# Designing a minibinder against a MaoC family dehydratase

The target is a bacterial MaoC family dehydratase.

Target sequence: MTEPDTPLPTLTHTVRAAAMMPIADILRDPNPIHLDPAAVKAAGLGDRVINQGPANLAYVMNMLATAFPDHRLEQMESRFLANVRDGDTVEAGGMITAHEGDRITCDVWLNVADAGPAVKGRVTLVRR

Starting binder sequence: MKFSPEERRDFLEAAVRAGREFEDALQAKRIAIAALNMRARGLSLSGDPGQSVTVPVTEEDERL

Here is the predicted structure of the unmutated complex.
């Protein structure tokens, strides 16, 4: 049984603009802030393309799948706090807050190295 | 935007298929599940600061 207040192993990923193009195709979302630095600058959002929000959430889901191979994610509540950009290194992590029967509850986050949190959330996992 | 169960399944299956060709199929599915829920709330897929979303994942989603 995993005890509350237990930190999870983290996963790290370096975001690359080139990976945003296939994701834009999959999502059928041609928003230029993911593809074109000039569009980002024109929108007042900096000078590097911005990663898709769903991709940022998926990094957290990947970490959870690694941390809990015998559970599945049932629900993730999340809040976006900052943009993640081309070249950023992100670290997905979490902490167990409750373990009741076949369900585990965690606080989770995605942090940008040398910057701060981009996502914070809470998840429920259920044993397979 | 509201998805019927069939439309949701079709979108997720397409994402898994595309993910097998270009990147990790599991990651593509996770991205697609998150995107569906963001769109259902009327959010852009930028994930703008201040926005919140709840992403349920079903046993059927797991199996796709």
């Amino acid at each position: 049984m995993t005890e509350p207040d237990t930190p999870l192993p983290t996963l790290t990923h370096t975001v690359r603009a080139a990976a945003m193009m296939p994701i834009a195709d999959i999502l059928r979302d041609p928003n230029p802030i993911h593809l074109d630095p000039a569009a980002v600058k024109a929108a007042g959002l900096g000078d590097r393309v911005i990663n898709q929000g769903p991709a940022n959430l998926a990094y957290v889901m990947n970490m959870l799948a690694t941390a809990f191979p015998d559970h599945r994610l049932e629900q993730m509540e999340s809040r976006f706090l900052a943009n993640v950009r081309d070249g950023d290194t992100v670290e997905a992590g979490g902490m167990i807050t409750a373990h009741e029967g076949d369900r585990i509850t965690c606080d989770v986050w995605l942090n940008v190295a040398d910057a701060g949190p981009a996502v914070k959330g809470r998840v429920t996992l259920v044993r397979r | 935007m509201k998805f019927s169960p069939e439309e949701r399944r079709d979108f997720l299956e397409a994402a898994v298929r595309a993910g097998r060709e270009f990147e990790d199929a599991l990651q593509a599915k996770r991205i697609a599940i998150a995107a569906l829920n963001m769109r259902a709330r009327g959010l852009s897929l930028s994930g703008d600061p201040g926005q919140s979303v709840t992403v349920p994942v079903t046993e059927e989603d797991e199996r796709l």

Every structure and binding outcome here comes from a prediction, and none is measured.

Round 1. The first change is F11Y, in the binder's first helix, where F11 rests against target L27. Next to the starting design, our initial reference, the variant is predicted to bind about equally well. Tyrosine keeps the packing and hydrogen-bonds to the L27 backbone, perhaps only replacing a bond to water. The reference stays.

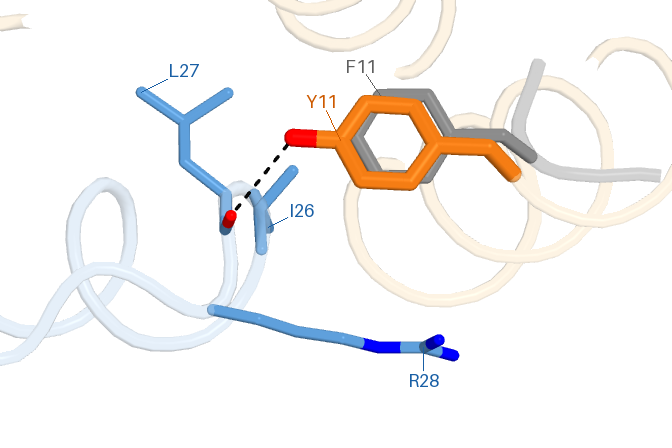
F11Y beside target I26, L27 and R28, with the old side chain gray, the new one orange and target residues blue. The close-ups each come from a single predicted structure, whose polar contacts are dashed; the discussion ignores those that don't recur across predictions.

Round 2. I31F, S52H and V53M come together. Binder I31 nestles among target I23, L27, P54 and A55, S52 grazes target S78 and R79, and V53 pairs backbones with S78. With the reference as baseline, predicted affinity falls sharply, and the set is dropped. F31 trades target A55 for I26, H52 bonds to target E77, and M53 reaches target L57. Binder A35 and L45 lose some packing, so the added bulk may disturb a close fit.

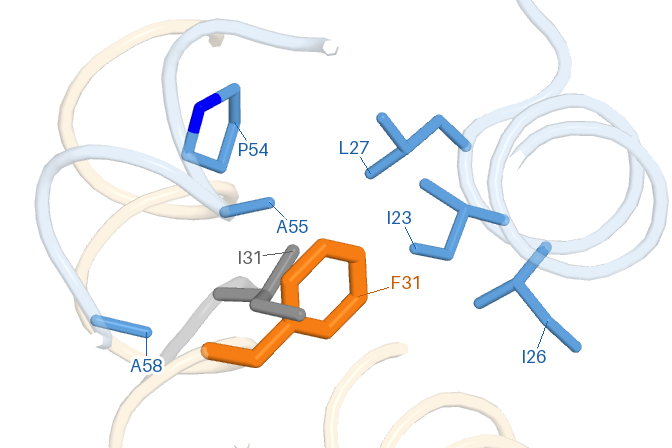
I31F among target I23, I26, L27, P54, A55 and A58.

Round 3. A14S, A18M and F22Y all alter the first helix. Binder A14 brushes target R28, A18 touches target I26, and F22 has no lasting contact. The set outperforms the reference in predicted binding and replaces it. S14 hydrogen-bonds to R28, M18 covers target D25 and I26, and Y22 lies against target P22 and I26 while bonding to D25. Fuller coverage of this target helix probably helps, though no single change can claim the credit.

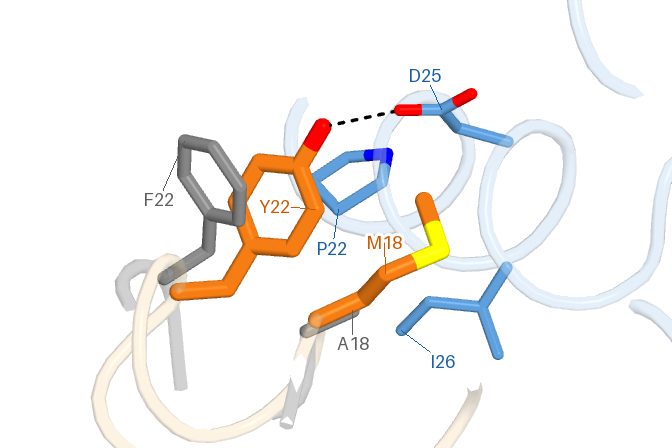
F22Y and A18M beside target P22, D25 and I26.

Round 4. F11Y returns with R30N and V57E. Binder F11 touches target L27, R30 meets target M61 and N62, and V57 runs along target R72, L73 and E74. This variant is expected to bind far less tightly than the reference and is set aside. N30 keeps arginine's partners, while E57 forms a salt bridge with R72 but loses L73 and sits near the negative E74. Binder S14 and Y22 also lose their hydrogen bonds to the target. Since F11Y alone is neutral in round 1, suspicion falls on the other two changes.

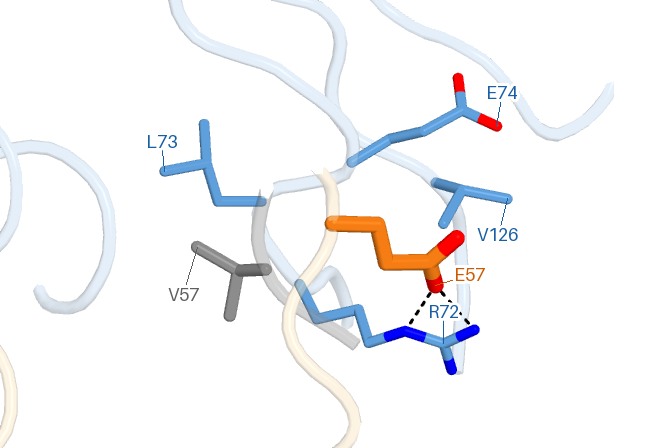
V57E with target R72, L73, E74 and V126.

Round 5. Next come A15L, M38A and R39S. Binder A15 skims target I26, M38 presses against target G53, P54 and F80, and R39 bonds to the backbone of target L27. Put simply, the binder is predicted to stick far less tightly, so the reference stands. The variant cannot be placed reliably on the target, leaving its contacts unknown. Removing methionine's hydrophobic packing is one plausible cause.

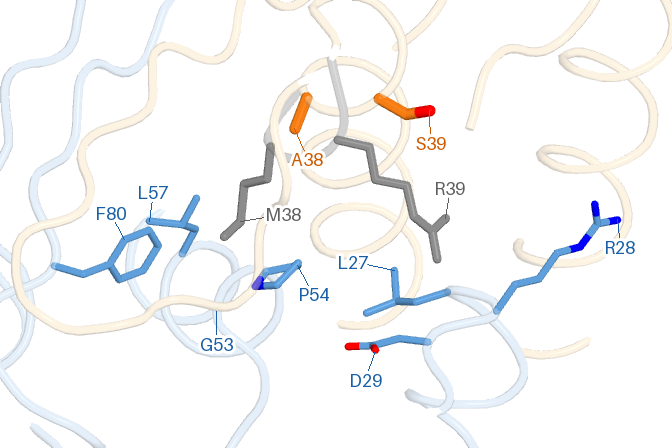
M38A and R39S near target L27, G53, P54 and F80.

Round 6. This round tries Y22D, Q27A and V55I. Binder Y22 engages target P22, D25 and I26, Q27 bonds to target N62, and V55 pairs backbones with target M76. Compared with the reference, modelled binding is worse, and the changes are dropped. I55 adds packing against target M61, but D22 and A27 hardly reach the target, and S14 loses its bond to target R28. Replacing the tyrosine ring with a short acid near target D25 may account for part of the loss.

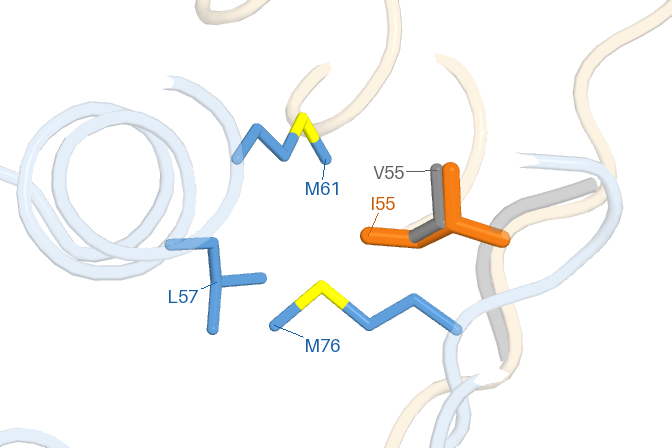
V55I beside target L57, M61 and M76.

Round 7. The changes are R39E, V53I and E59F. Binder R39 bonds to target L27, V53 pairs with target S78, and E59 forms a salt bridge with target R72. Computed affinity drops far below that of the reference, which stays. E39 makes no stable contact, I53 keeps the strand pairing, and F59 moves onto target L73. Binder V57 also loses its backbone bond to R72, so a looser hold on that arginine may contribute.

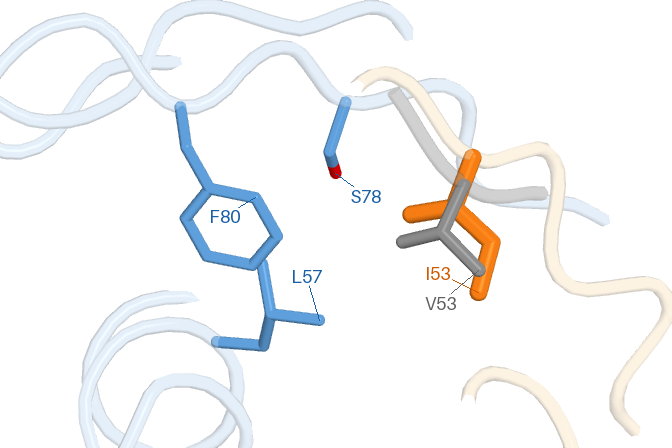
V53I beside target L57, S78 and F80.

Round 8. L45N joins S52E and V53H. Binder L45, in a loop, sits against target L27, D29 and P54, while S52 and V53 lie along the target strand at S78 and R79. The set underperforms the reference by a wide margin in predicted binding and is discarded. Yet polar contacts multiply: N45 bonds to target D29, E52 forms a salt bridge with R79, and H53 adds a bond to S78. Stripping water from polar groups at formerly hydrophobic positions may cost more than these bonds repay.

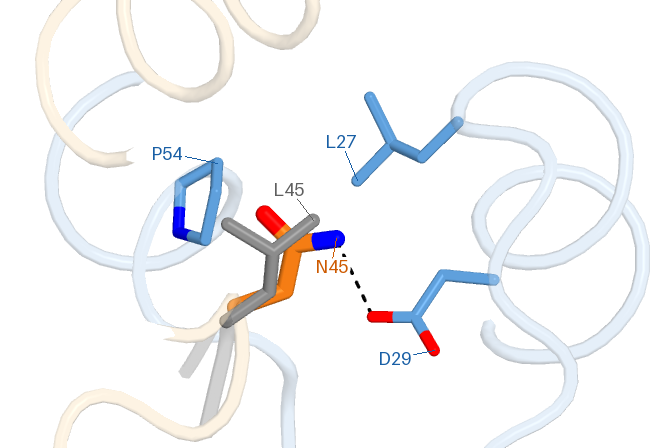
L45N with target L27, D29 and P54.

Round 9. R39L replaces the second-helix arginine that bonds to the backbone of target L27. Taken alone, this change is predicted to tighten binding, and the variant becomes the reference. L39 has no persistent target contact, but binder S46 gains a backbone bond to target G53. The benefit may be indirect, with leucine helping the nearby loop settle. Losing arginine's bond is therefore unlikely to explain rounds 5 and 7 by itself.

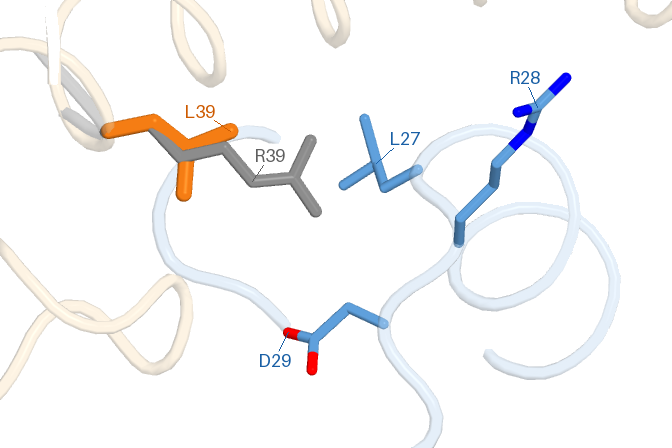
R39L near target L27, R28 and D29.

Round 10. V55Y changes a binder strand residue whose backbone pairs with target M76. In short, the binder is expected to stick less tightly, and valine stays. Tyrosine preserves the pairing and adds packing against M76, but binder M38 loses touch with target G53. The large ring may shift the neighbouring interface.

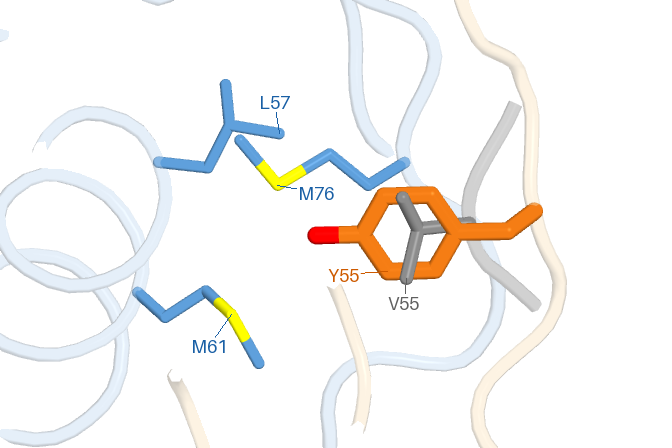
V55Y beside target L57, M61 and M76.

Round 11. L45M, T54F and E62F are tried together. Binder L45 touches target L27, D29 and P54, T54 touches target Q75, and E62 leans on target R72 and forms a salt bridge with R128. Next to the reference, the variant is predicted to bind worse and is not kept. F54 additionally reaches target E77, but M45 loses L27, and F62 offers only packing in place of the salt bridge. Either loss could matter.

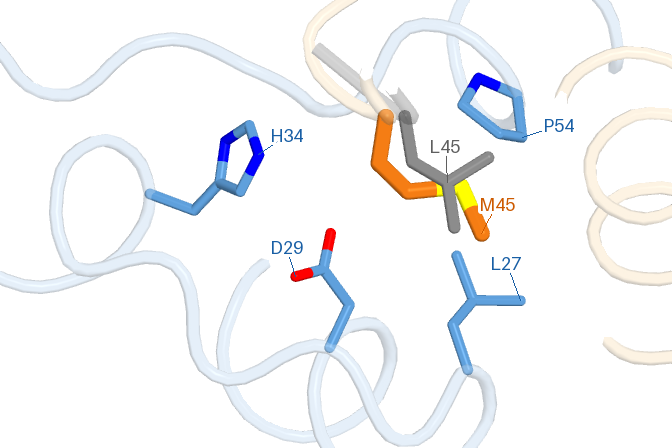
L45M among target L27, D29, H34 and P54.

Round 12. S46A removes the hydroxyl from a binder loop residue that bonds to target G53. Predicted affinity stays near baseline, and the reference is unchanged. Alanine makes the same bond, which runs between backbones and so apparently needs no help from serine's side chain.

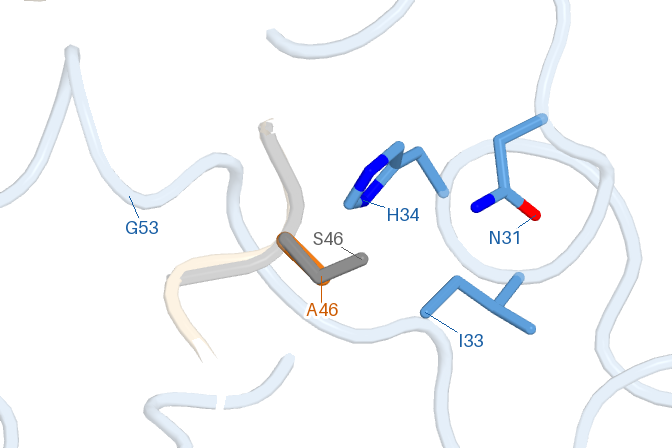
S46A near target N31, I33, H34 and G53.

Round 13. The set is Q27V, S46E and V57I. Binder Q27 bonds to target N62, S46 to target G53, and V57 follows target R72 through E74. In modelled binding the variant trails the reference and is dropped. E46 adds contacts with target N31 and I33, and I57 keeps valine's partners. V27 gives up the N62 bond, while binder Y22 slips off target I26. The contacts do not single out a cause.

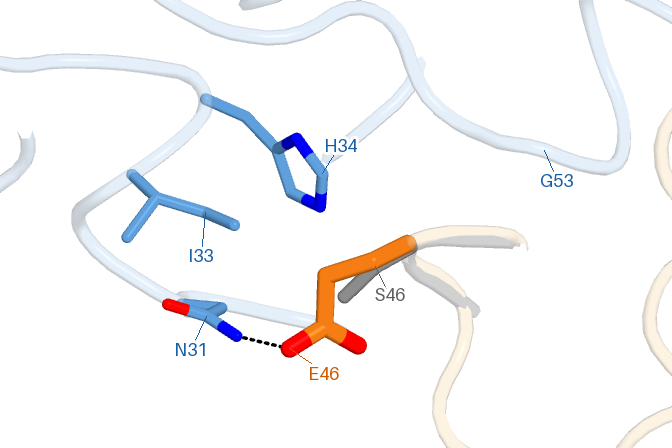
S46E near target N31, I33, H34 and G53.

Round 14. S46A returns alongside D24M and Q51D. Binder D24, between the first two helices, has no regular target contact, while S46 and Q51 pair backbones with target G53 and F80, respectively. This variant is expected to bind more tightly and becomes the reference. M24 now rests on target I26, and both backbone bonds persist. Since S46A alone is neutral, the new hydrophobic contact is an appealing explanation, although Q51D may also contribute.

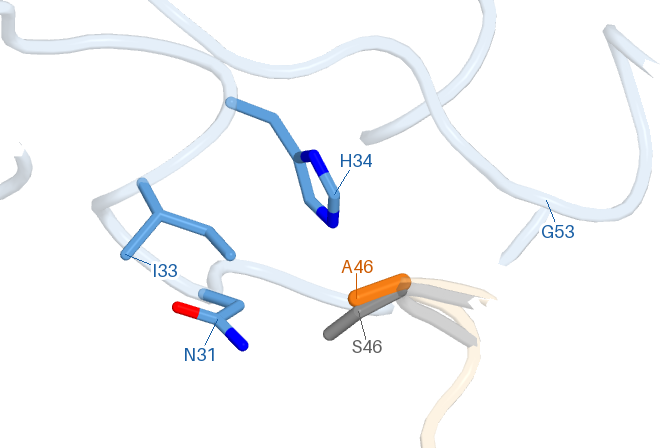
S46A with the surrounding target residues N31, I33, H34 and G53.

Round 15. M18A restores the original alanine where binder M18 spans target D25 and I26. Put simply, the binder is predicted to stick much as before, and the reference keeps methionine. A18 still touches I26, which binder A28 now reaches too, while F11 loses target L27. The long side chain seems dispensable, at least in this background.

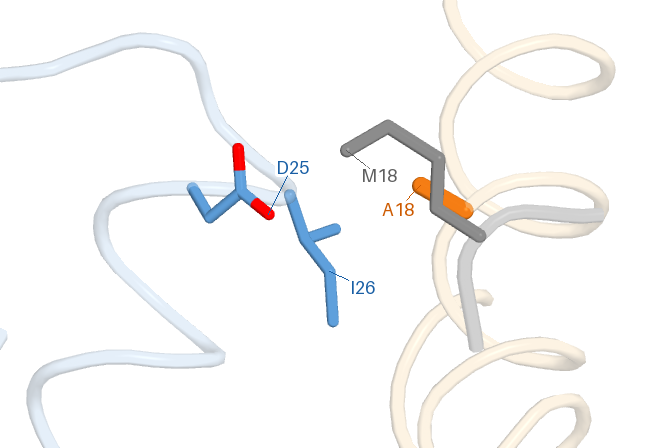
M18A beside target D25 and I26.

Round 16. Q27M replaces the binder glutamine that hydrogen-bonds to target N62. The variant is modelled to bind about as well as the reference, which stays. Methionine instead lies against target A55, A58 and Y59. That packing may compensate for the missing bond, something the shorter alanine and valine of rounds 6 and 13 do not offer.

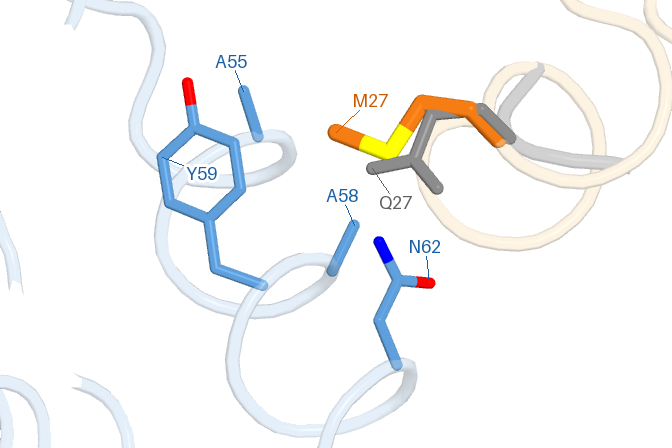
Q27M among target A55, A58, Y59 and N62.

Round 17. This round combines M38Q, G47D and P49D. Binder M38 contacts target G53, P54 and F80, G47 passes lightly by target G53, F80 and N83, and P49 rests on target L81 and A82. Relative to the reference, predicted affinity falls steeply, and the set is discarded. No trustworthy bound arrangement emerges. A polar residue at 38 could weaken hydrophobic packing, and replacing glycine and proline could reshape the loop.

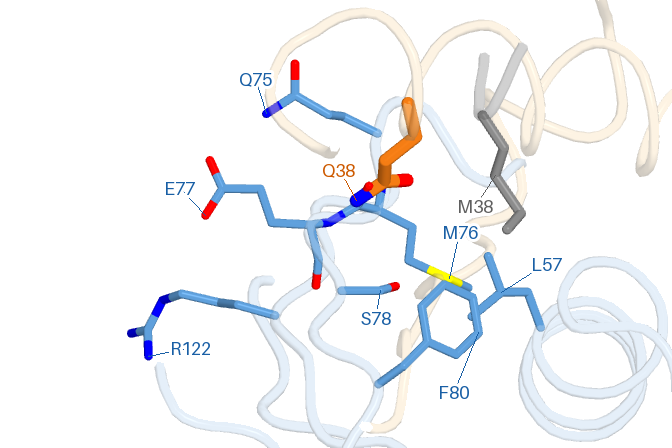
M38Q, with the variant laid onto the earlier design's pose, near target L57, M76, S78 and F80.

Round 18. D10E lengthens an acidic residue in the binder's first helix that has no sustained target contact. The variant roughly matches the reference in predicted binding and is not adopted. Glutamate also stays clear of the target, which probably explains the lack of effect.

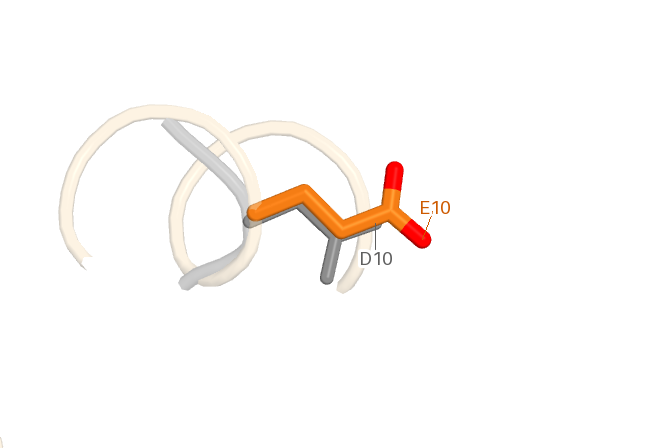
D10E, with no target residue close enough to be drawn.

Round 19. P56T alters a binder strand residue that only grazes target E74 and Q75. On its own, the change is expected to leave binding about as tight as the reference's, and proline stays. Threonine is similarly peripheral. Binder R30 and V55 gain packing against target N62 and M76, respectively, without evident benefit.

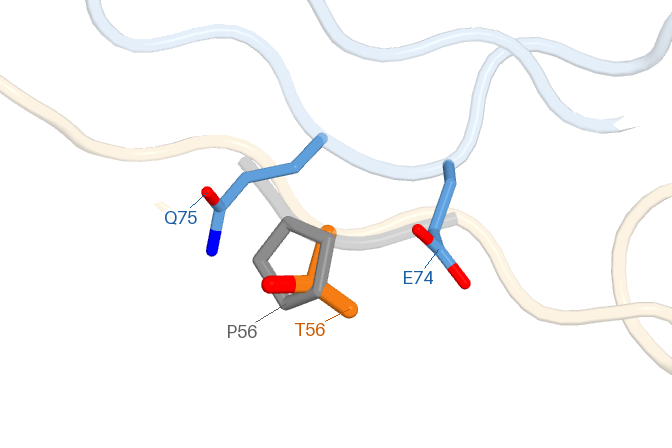
P56T beside target E74 and Q75.

The best design overall is the reference from round 14, carrying A14S, A18M, F22Y, D24M, R39L, S46A and Q51D. It is predicted to bind far better than the start, with a confidently modelled interface.

Final binder sequence: MKFSPEERRDFLESAVRMGREYEMALQAKRIAIAALNMLARGLSLAGDPGDSVTVPVTEEDERL

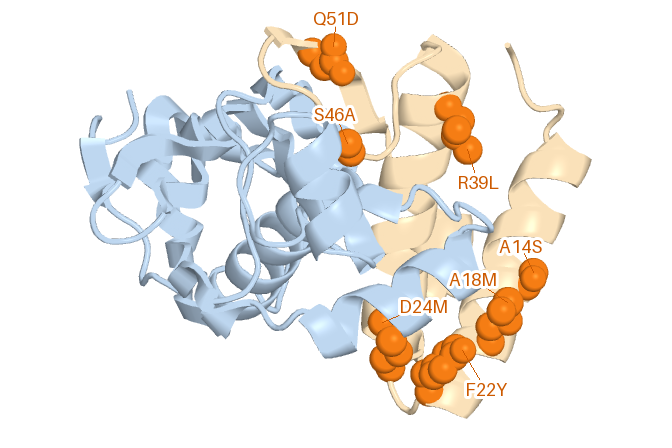
The whole final complex, with the target pale blue, the binder pale orange and side chains that differ from the start shown as orange spheres.

What does this target want from a binder? The predictions favor a closely fitted hydrophobic centre, with binder I31, A34, A35, M38 and L45 covering the target surface around L27 and P54. Variants that enlarge I31, shrink M38 or make M38 or L45 polar all fare much worse, although each carries other changes too. Beside this centre, they favor covering target P22, D25 and I26 with tyrosine at binder position 22 and methionine at 24, while a small polar S14 reaches target R28. Binder position 39 does better with leucine than arginine, position 18 accepts alanine or methionine, and position 27 accepts glutamine or methionine.

The favored designs also pair backbones along the target's strand, with binder G50, D51, V53, V55 and V57 running from target F80 to E74, and an acidic E62 meeting target R128 beyond them. The compact valines and the loop's G47 and P49 look safest left in place. Above all, the predictions argue against adding bulk or polarity at already packed positions just to gain contacts, since a tyrosine at 55 or new hydrogen bonds at 45 and 53 come with weaker predicted binding.